The starting design is an antibody Fv that sits across a mostly helical surface of its target, the exodeoxyribonuclease 7 small subunit from Actinomycetes. Every structure and binding effect described here is predicted by computation, not measured.

Target: MTATNDTGGSTPAEPELGYEEAREQLNAVVRQLESGGLTLKDSLALWERGERLARVCEEWLEGARAKLAVALAEKEPEGSGTADTEAPF

Starting design: VH: QVQLQQSGPRLVRPSQTLSLTCAISGDSVSNTFFAWSWIRQSPSRGLEWLGRTYYDSRWNNEYAVSVKSRITVNPDTSRNQFTLQLNSVTPEDTALYYCARGINLPPDDIIKYWGQGTLVTVSS VL: QSALTQPASVSGSPGQSITISCTGTSSDIGYGNRVTWYQQHPDKAPKVLLYYVNDRASGVSSRFSGSKSGNTASLTISGLQAEDQADYHCSSLTDDYLMVFGGGTKLTVL

Here is the predicted structure of the unmutated complex.
């Protein structure tokens, strides 16, 4: 995460937002952008915020996927050449 | 879980400076997703937003027009807190003072978390 | 002299719907959809009900809904219940990005 090293100092306690709140705020950002009527400045600021919220959501989902992958690996029998065809759906 | 703990005097004399502190646990005062506000409430005036501080590329402050000549809100990253200073107080500044964390979007104070409140009386 | 005008009080009977208005100038409330509604029970801090006009905060009943037309926002509470008896405050972000509140509305459930 090299970008955090170059932001003009330590990233103070990383912004933490729970998945549900991040998703709710992201949905609200999208609705505001779709409704129109904002200045260009406000629209760009809102879009940038939405992008940051989307990354928070992605980090939560990636963490959940990683936990699931570990759990499935502990259950998968070794020696199956087609184990991946039973991917975790 | 964010928690906001207020401290400061409950009695202030007219013409003096009211100073309050809000200590933050469970989050950082520099968290770019949030803004840190002071809000007061009195029976005669209802809720009044006084001002906020937040970090977005740099520290930013906005103050209500009614108090902007007398108010300062300062972040303190080393202690993870933020303060209110309100100069030249009068009895009309008697109120229940809250610190609060609002959602900074763009920039907006949707205030979900409030401190416990400090009733400040301004009288001689 | 709140920037936003709300009725001082509203009353209704259990099961009814009531509406609380919030009106300001174009510069105070007219831009965008940045209206928030708070509920406040006695001796407690305000609690967010709705933001962005009609987005419900987590855990808020669908009986609460909002709307905005021009410079007037409205909070509607359907299926009124005794627990809804409280003070209700609107807020908006002005054109200068300052937060302003309405004067508050005391809802009495009869």
């Amino acid at each position: 995460m090299t970008a955090t090293n170059d932001t003009g100092g330590s990233t103070p306690a990383e912004p933490e937002l729970g998945y549900e709140e991040a998703r709710e705020q992201l949905n609200a950002v999208v609705r505001q952008l779709e409704s129109g009527g904002l200045t260009l400045k406000d629209s760009l600021a809102l879009w940038e915020r939405g992008e940051r919220l989307a990354r928070v959501c992605e980090e939560w989902l990636e963490g959940a996927r990683a936990k699931l992958a570990v759990a499935l690996a502990e259950k998968e029998p070794e020696g199956s050449g087609t184990a991946d065809t039973e991917a975790p759906f | 879980q964010v928690q906001l703990q207020q401290s400061g005097p409950r009695l202030v004399r007219p013409s003096q400076t009211l100073s309050l502190t809000c200590a933050i646990s469970g989050d950082s005062v520099s968290n770019t997703f949030f803004a840190w506000s002071w809000i007061r409430q009195s029976p005669s005036r209802g809720l009044e937003w006084l001002g906020r501080t937040y970090y977005d590329s740099r520290w930013n402050n906005e103050y209500a027009v009614s108090v902007k000549s007398r108010i300062t809100v300062n972040p303190d990253t080393s202690r993870n807190q933020f303060t209110l200073q309100l100069n030249s107080v009068t009895p009309e500044d008697t109120a229940l003072y809250y610190c609060a964390r609002g959602i900074n979007l763009p920039p907006d104070d949707i205030i979900k978390y409030w401190g416990q409140g400090t009733l400040v009386t301004v009288s001689s | 002299q709140s920037a936003l005008t709300q009725p001082a009080s509203v009353s209704g009977s259990p099961g009814q719907s009531i509406t609380i208005s919030c009106t300001g100038t174009s510069s105070d409330i007219g831009y965008g959809n940045r209206v928030t509604w708070y509920q406040q029970h006695p001796d407690k801090a305000p609690k967010v009900l709705l933001y962005y006009v009609n987005d419900r905060a987590s855990g808020v009943s669908s009986r609460f809904s909002g709307s905005k037309s021009g410079n007037t926002a409205s909070l509607t509470i359907s299926g009124l219940q005794a627990e809804d008896q409280a003070d209700y405050h609107c807020s908006s972000l002005t054109d200068d990005y300052l937060m302003v509140f309405g004067g508050g509305t005391k809802l009495t459930v009869l």

Numbering is sequential along each chain, with no antibody scheme applied. In CDR-H1, heavy-chain F33 lies against target L17, R49, R52, L53 and V56, heavy-chain F34 also meets target L17, and heavy-chain T32 hydrogen-bonds to both arginines. In CDR-H3, heavy-chain I103, L105 and P106 together cover target Q25, V29, L46 and R49, while heavy-chain N104 makes a backbone hydrogen bond to target R49. Light-chain Y31 and Y97 engage the region around target D42, light-chain Y52 rests on target A28 and Q32, and light-chain D55 forms a salt bridge with target R31. Each candidate is built on, and compared with, the best design so far, called the template.

The first candidate, heavy-chain D108L, is predicted to boost binding greatly. Neither side chain holds a steady contact with the target, so the benefit seems indirect: replacing a charge with a hydrophobic group may reshape CDR-H3. Heavy-chain R101 gains a salt bridge to target E21 and heavy-chain T32 a backbone hydrogen bond to target E16, although light-chain Y31 leaves target L38 and T39. This candidate becomes the template.

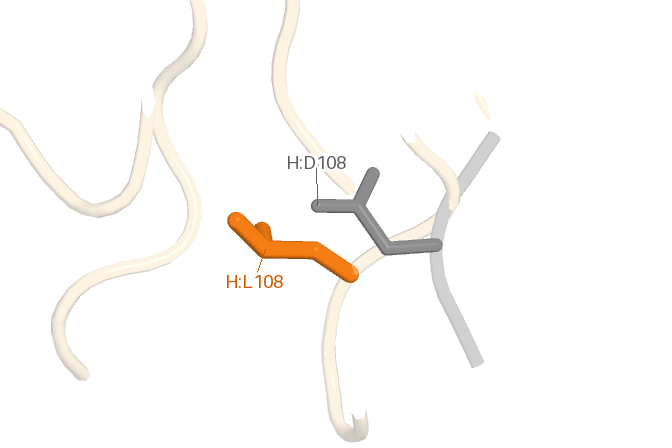
Heavy-chain D108L is shown with the old side chain gray and the new one orange; target residues, blue in close-ups, are too distant to appear here. Here and below, any dashes link polar atoms that lie close in one sampled model; the text follows the consensus of the predictions, so the two can differ.

With heavy-chain N104S and light-chain G32S/D55N, the modelled interface deteriorates severely. In the template, these positions respectively bond to target R49, graze target G37 and pair with target R31. The candidate has no reliable placement on the target, so its contacts cannot tell us which change matters.

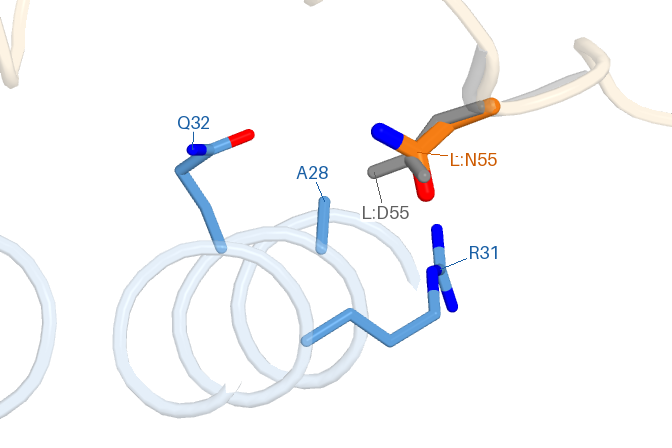
Light-chain D55N is overlaid on the template's pose beside target A28, R31 and Q32.

Combining heavy-chain F34Y with light-chain G32S/D55N is predicted to diminish binding sharply. Tyrosine adds a hydroxyl to a ring that lay against target L17 and E21. The pose is again uncertain, and since the light-chain changes are shared with the previous candidate, the tyrosine cannot be singled out.

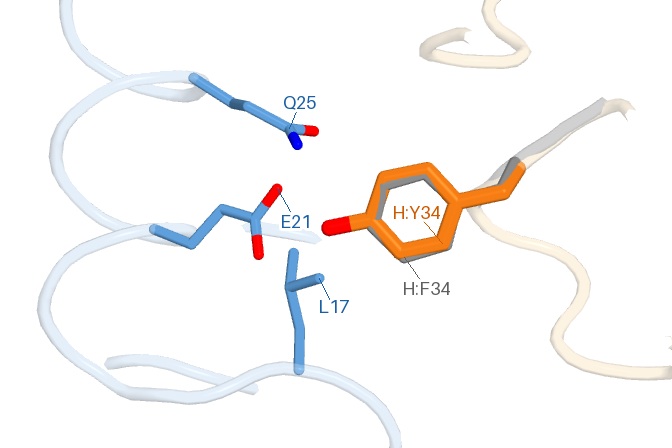
Heavy-chain F34Y is overlaid on the template's pose with target L17, E21 and Q25.

Light-chain D55N alone makes the modelled interface deteriorate greatly. Asparagine is about the size of aspartate but lacks the charge needed for a salt bridge with target R31. No dependable pose emerges, suggesting that this template relies heavily on that ion pair.

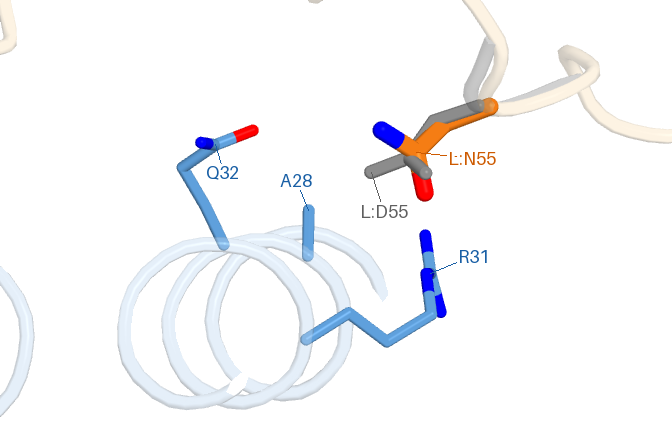
Light-chain D55N is placed in the template's pose near target A28, R31 and Q32.

On its own, heavy-chain N104S is predicted to diminish binding steeply. The asparagine leaned on target R49 and made a backbone hydrogen bond to it, whereas the serine candidate cannot be placed with confidence. A shorter side chain may support the loop less well, at least among these particular neighbours.

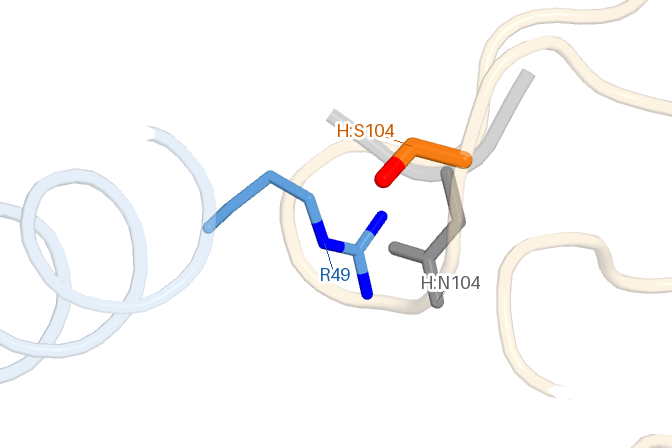
Heavy-chain N104S is superimposed on the template's pose next to target R49.

When heavy-chain I103L/N104S comes with light-chain Y31G, the modelled interface improves. Heavy-chain L103 only brushes target Q25, where isoleucine packed, and heavy-chain S104 lets go of target R49. Heavy-chain L105 now supplies the backbone hydrogen bond and packing to that arginine, and heavy-chain D56 gains a salt bridge to target R52. Light-chain G31 replaces a ring that no longer had a steady contact and just grazes target T39 and D42.

The serine that was costly alone is therefore acceptable in this company, perhaps because the adjacent leucine takes over the asparagine's role. No single change can claim the gain, and all three enter the template.

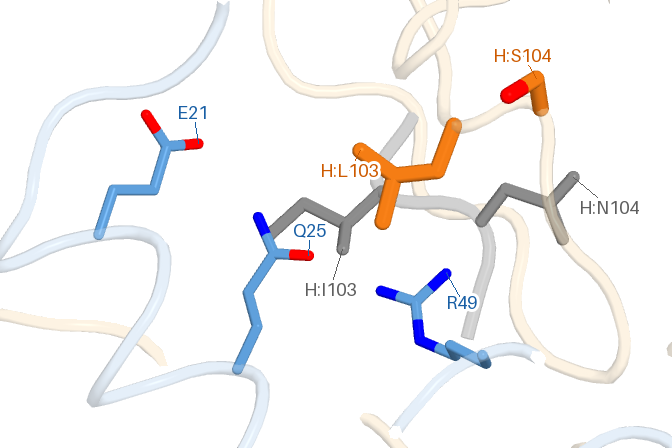
Heavy-chain I103L/N104S is shown with target E21, Q25 and R49.

Heavy-chain L105I is predicted to diminish binding greatly. Leucine lay against target R49 and R52, with a backbone hydrogen bond to the former, but isoleucine scarcely reaches target R49. The salt bridge from heavy-chain D56 also goes. Since the side chains are isomers, shape is the likely cause: isoleucine branches closer to the backbone.

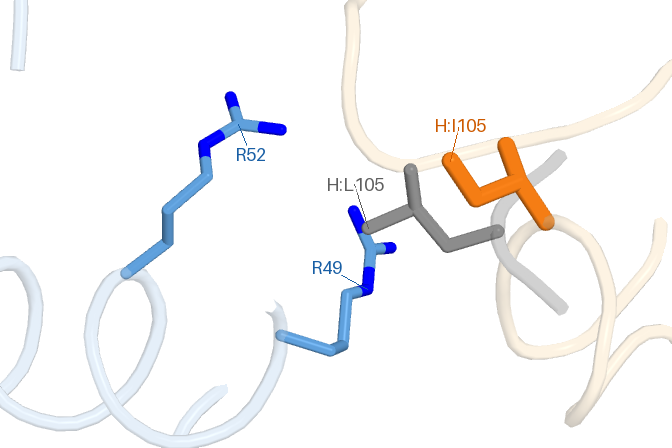
Heavy-chain L105I appears beside target R49 and R52.

The next candidate carries heavy-chain L103G and light-chain R34Y/D55N, and its modelled interface deteriorates badly. Light-chain R34 and D55 had formed salt bridges with target D42 and R31, respectively. Both bridges vanish and the pose shifts. The new tyrosine hydrogen-bonds to target Q32 and the glycine backbone to target Q25, but these neutral contacts apparently do not compensate.

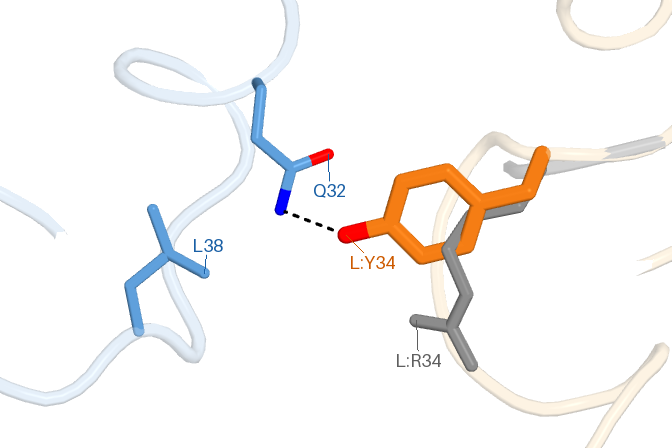
Light-chain R34Y is shown with target Q32 and L38, with the old binder laid onto the new pose.

Heavy-chain N31K/P106Y with light-chain N33L is predicted to diminish binding severely. Heavy-chain N31 had hydrogen-bonded to the backbone of target E16, heavy-chain P106 had rested on target A45, and light-chain N33 had made only glancing contacts. Replacing proline could alter the shape of CDR-H3, but without a trustworthy pose the cause stays open.

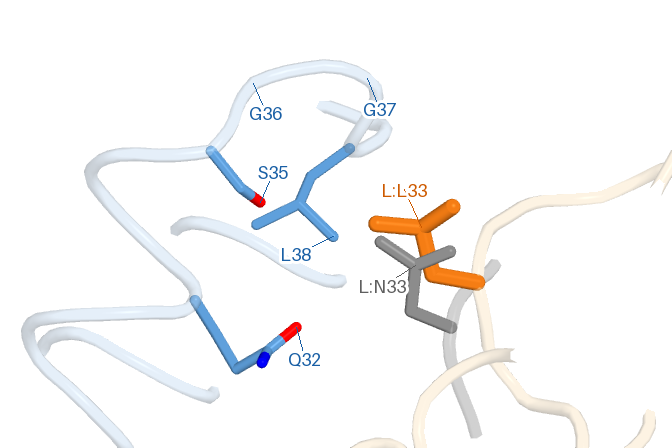
Light-chain N33L is drawn with target Q32, S35, G36, G37 and L38.

The modelled interface deteriorates sharply with heavy-chain F33L/L105N/P106N. The pose moves, and the new leucine keeps target L17, R52 and L53 but misses target E16 and V56, which the ring reached. Heavy-chain N105 lacks its predecessor's hold on the target arginines, although heavy-chain N106 bonds to the backbone of target A45. Heavy-chain D56 leaves target R52 and ends up near target E48, plausibly exchanging attraction for repulsion.

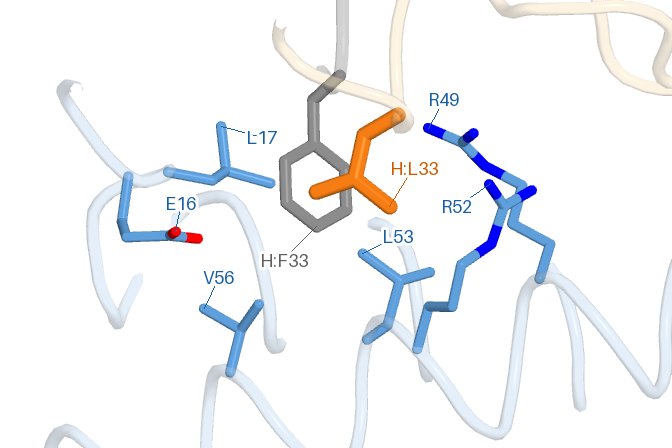
Heavy-chain F33L is shown among target E16, L17, R49, R52, L53 and V56.

Together, heavy-chain S30R/N31Y and light-chain Y52H are predicted to diminish binding greatly. The arginine finds no steady partner, and the new tyrosine touches target E16 without the asparagine's hydrogen bond. Light-chain Y52 had spanned target A28, Q32 and L46, whereas the smaller histidine retains only target Q32. Losses on either chain could contribute.

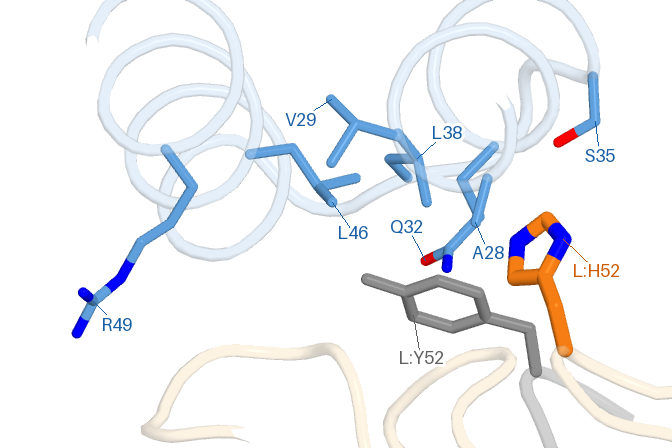
Light-chain Y52H appears with nearby target residues, including A28, Q32 and L46.

After the single change light-chain N33V, the modelled interface deteriorates strongly. Both side chains merely skim target Q32 and S35, so local contacts explain little. The pose shifts, however, and heavy-chain D56 and L105 both lose target R52. The asparagine may help set the conformation of CDR-L1 and, through it, the seating of the Fv.

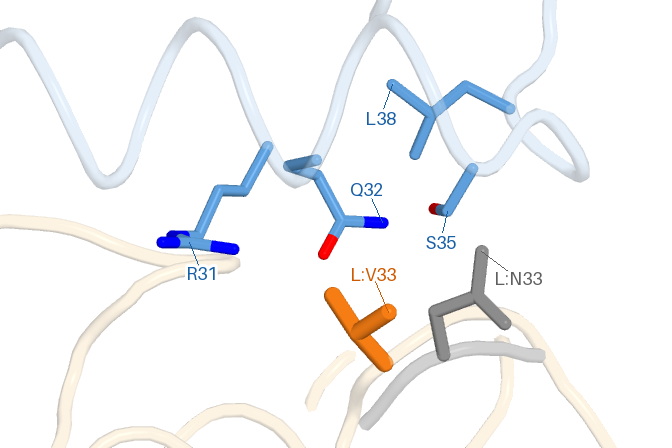
Light-chain N33V is shown near target R31, Q32, S35 and L38.

Light-chain G31L is predicted to diminish binding by a wide margin. Like glycine, leucine hardly engages target T39 and D42. Nearby, light-chain N33 gains contacts, but light-chain R34 loses its packing against target D42, and farther off the salt bridge from heavy-chain D56 breaks. Glycine may permit a loop conformation that suits this template.

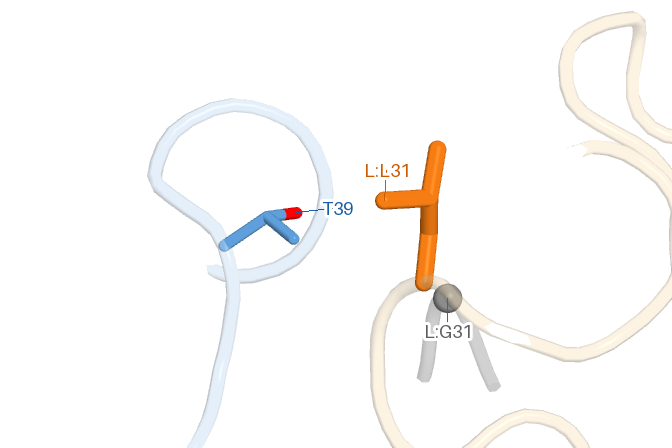
Light-chain G31L is drawn beside target T39.

With heavy-chain F34E, the modelled interface deteriorates greatly. An aromatic ring against target L17 gives way to a carboxylate close to target E21. Lost hydrophobic contact and repulsion between like charges are the likely reasons. The disturbance also spreads, with heavy-chain D56 and L105 releasing target R52.

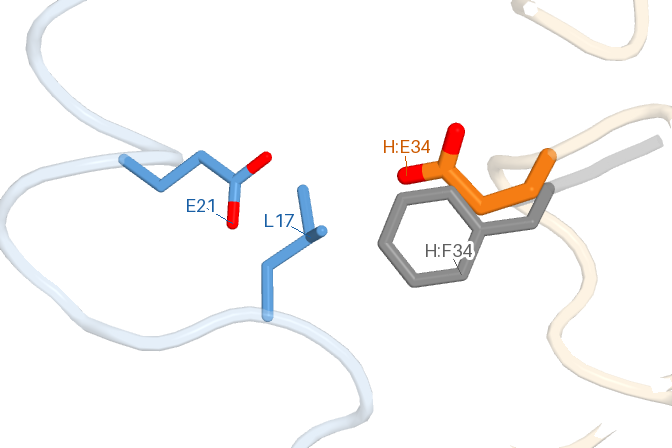
Heavy-chain F34E is shown with target L17 and E21.

Heavy-chain N31K plus light-chain N33T/Y51V is predicted to diminish binding sharply. Lysine gains a salt bridge to target E21 and threonine a hydrogen bond to target Q32, while the framework valine loses the tyrosine's faint contacts. Yet the hydrogen bonds from heavy-chain N31 and T32 to target E16 disappear. The new ion pair may come at the expense of a more useful network.

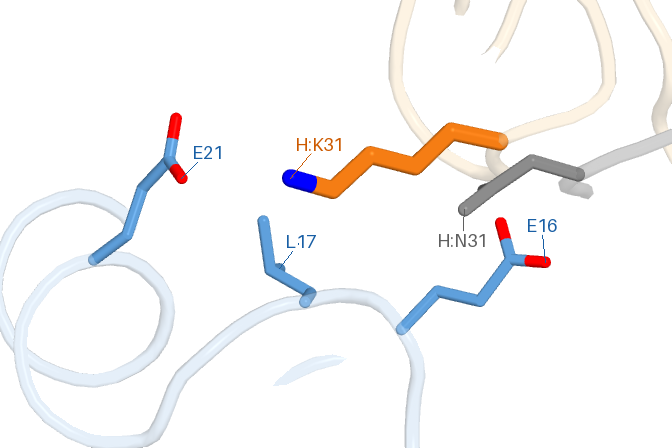
Heavy-chain N31K appears with target E16, L17 and E21.

Heavy-chain L108S makes the modelled interface deteriorate steeply. In the current template this leucine lies against target R49, a contact that serine does not keep. Heavy-chain L105 also loses its packing there, and heavy-chain P107 lifts off target A45 and L46. As with the original aspartate, a small polar residue seems to support CDR-H3 less well than leucine.

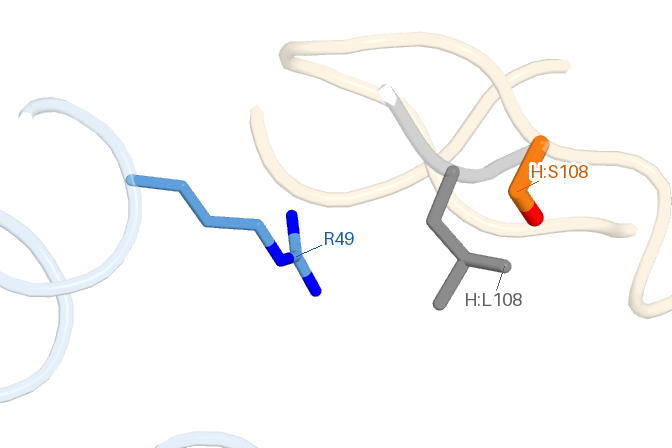
Heavy-chain L108S is drawn next to target R49.

Applied to the current template, light-chain D55N is predicted to diminish binding. The salt bridge to target R31 gives way to slight contact with target R31 and Q32. The penalty is smaller than on the earlier template, but both comparisons point to the value of a negative charge here.

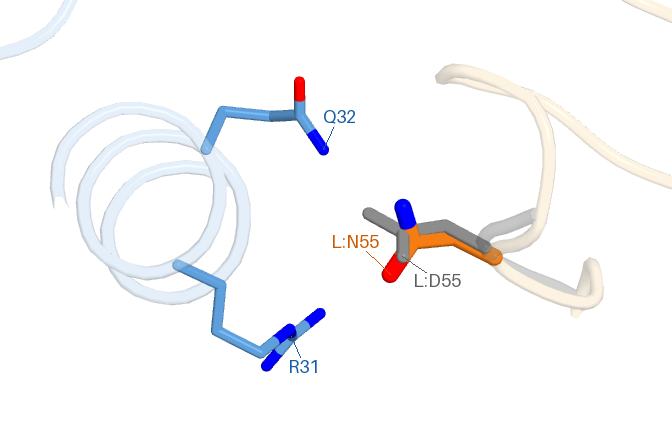
Light-chain D55N is shown with target R31 and Q32, with the old binder superimposed on the new pose.

For heavy-chain N31K/L103S with light-chain N33H, the modelled interface deteriorates severely. The pose shifts, the serine makes a backbone hydrogen bond to target Q25, and the histidine finds no lasting contact. Lysine again pairs with target E21 while heavy-chain T32 loses target E16. The recurrence casts suspicion on the lysine, though no candidate tests it alone.

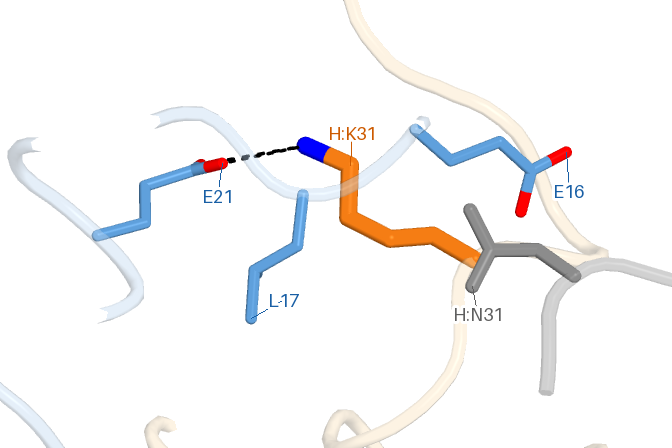
Heavy-chain N31K is drawn beside target E16, L17 and E21.

The best design overall carries heavy-chain I103L/N104S/D108L and light-chain Y31G. Together these changes are predicted to boost binding greatly over the start, and the interface is modelled with confidence.

Final design: VH: QVQLQQSGPRLVRPSQTLSLTCAISGDSVSNTFFAWSWIRQSPSRGLEWLGRTYYDSRWNNEYAVSVKSRITVNPDTSRNQFTLQLNSVTPEDTALYYCARGLSLPPLDIIKYWGQGTLVTVSS VL: QSALTQPASVSGSPGQSITISCTGTSSDIGGGNRVTWYQQHPDKAPKVLLYYVNDRASGVSSRFSGSKSGNTASLTISGLQAEDQADYHCSSLTDDYLMVFGGGTKLTVL

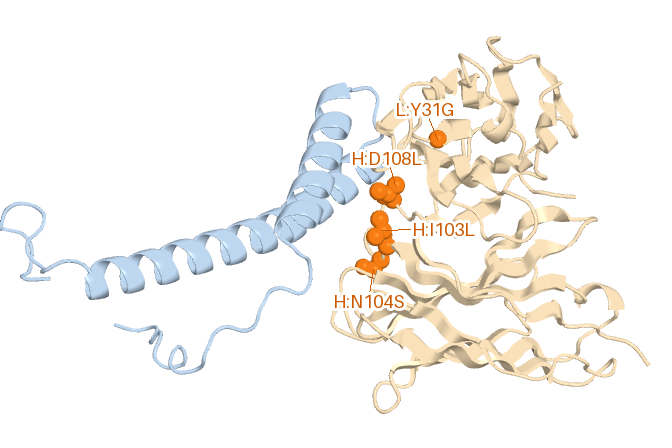
The whole final complex is shown with the target pale blue, the binder pale orange and the side chains that differ from the start as orange spheres.

Against this target, the predictions favor a closely fitted hydrophobic centre. Aromatic heavy-chain F33 and F34 cover target L17, with the former extending to target L53 and V56. Leucines at heavy-chain 105 and 108 lie along target R49, whose side chain offers a nonpolar stretch as well as a charge. Heavy-chain P106 and P107 together meet target A45 and L46, and the ring of light-chain Y52 spans target A28, Q32 and L46.

Around that centre, they favor complementary charges: heavy-chain D56 with target R52, light-chain D55 with target R31, and light-chain R34 with target D42. Small polar heavy-chain N31 and T32 hydrogen-bond to target E16, while light-chain D95 and Y97 bond to target K41 and D42, respectively.

The predictions argue against an acid at heavy-chain 34, isoleucine at heavy-chain 105, a small polar residue at heavy-chain 108, and loss of charge at light-chain 55. They also favor keeping light-chain G31 and N33 over the hydrophobic replacements tried, however slight their contacts look, and they support heavy-chain S104 only in the company of heavy-chain L103 and light-chain G31.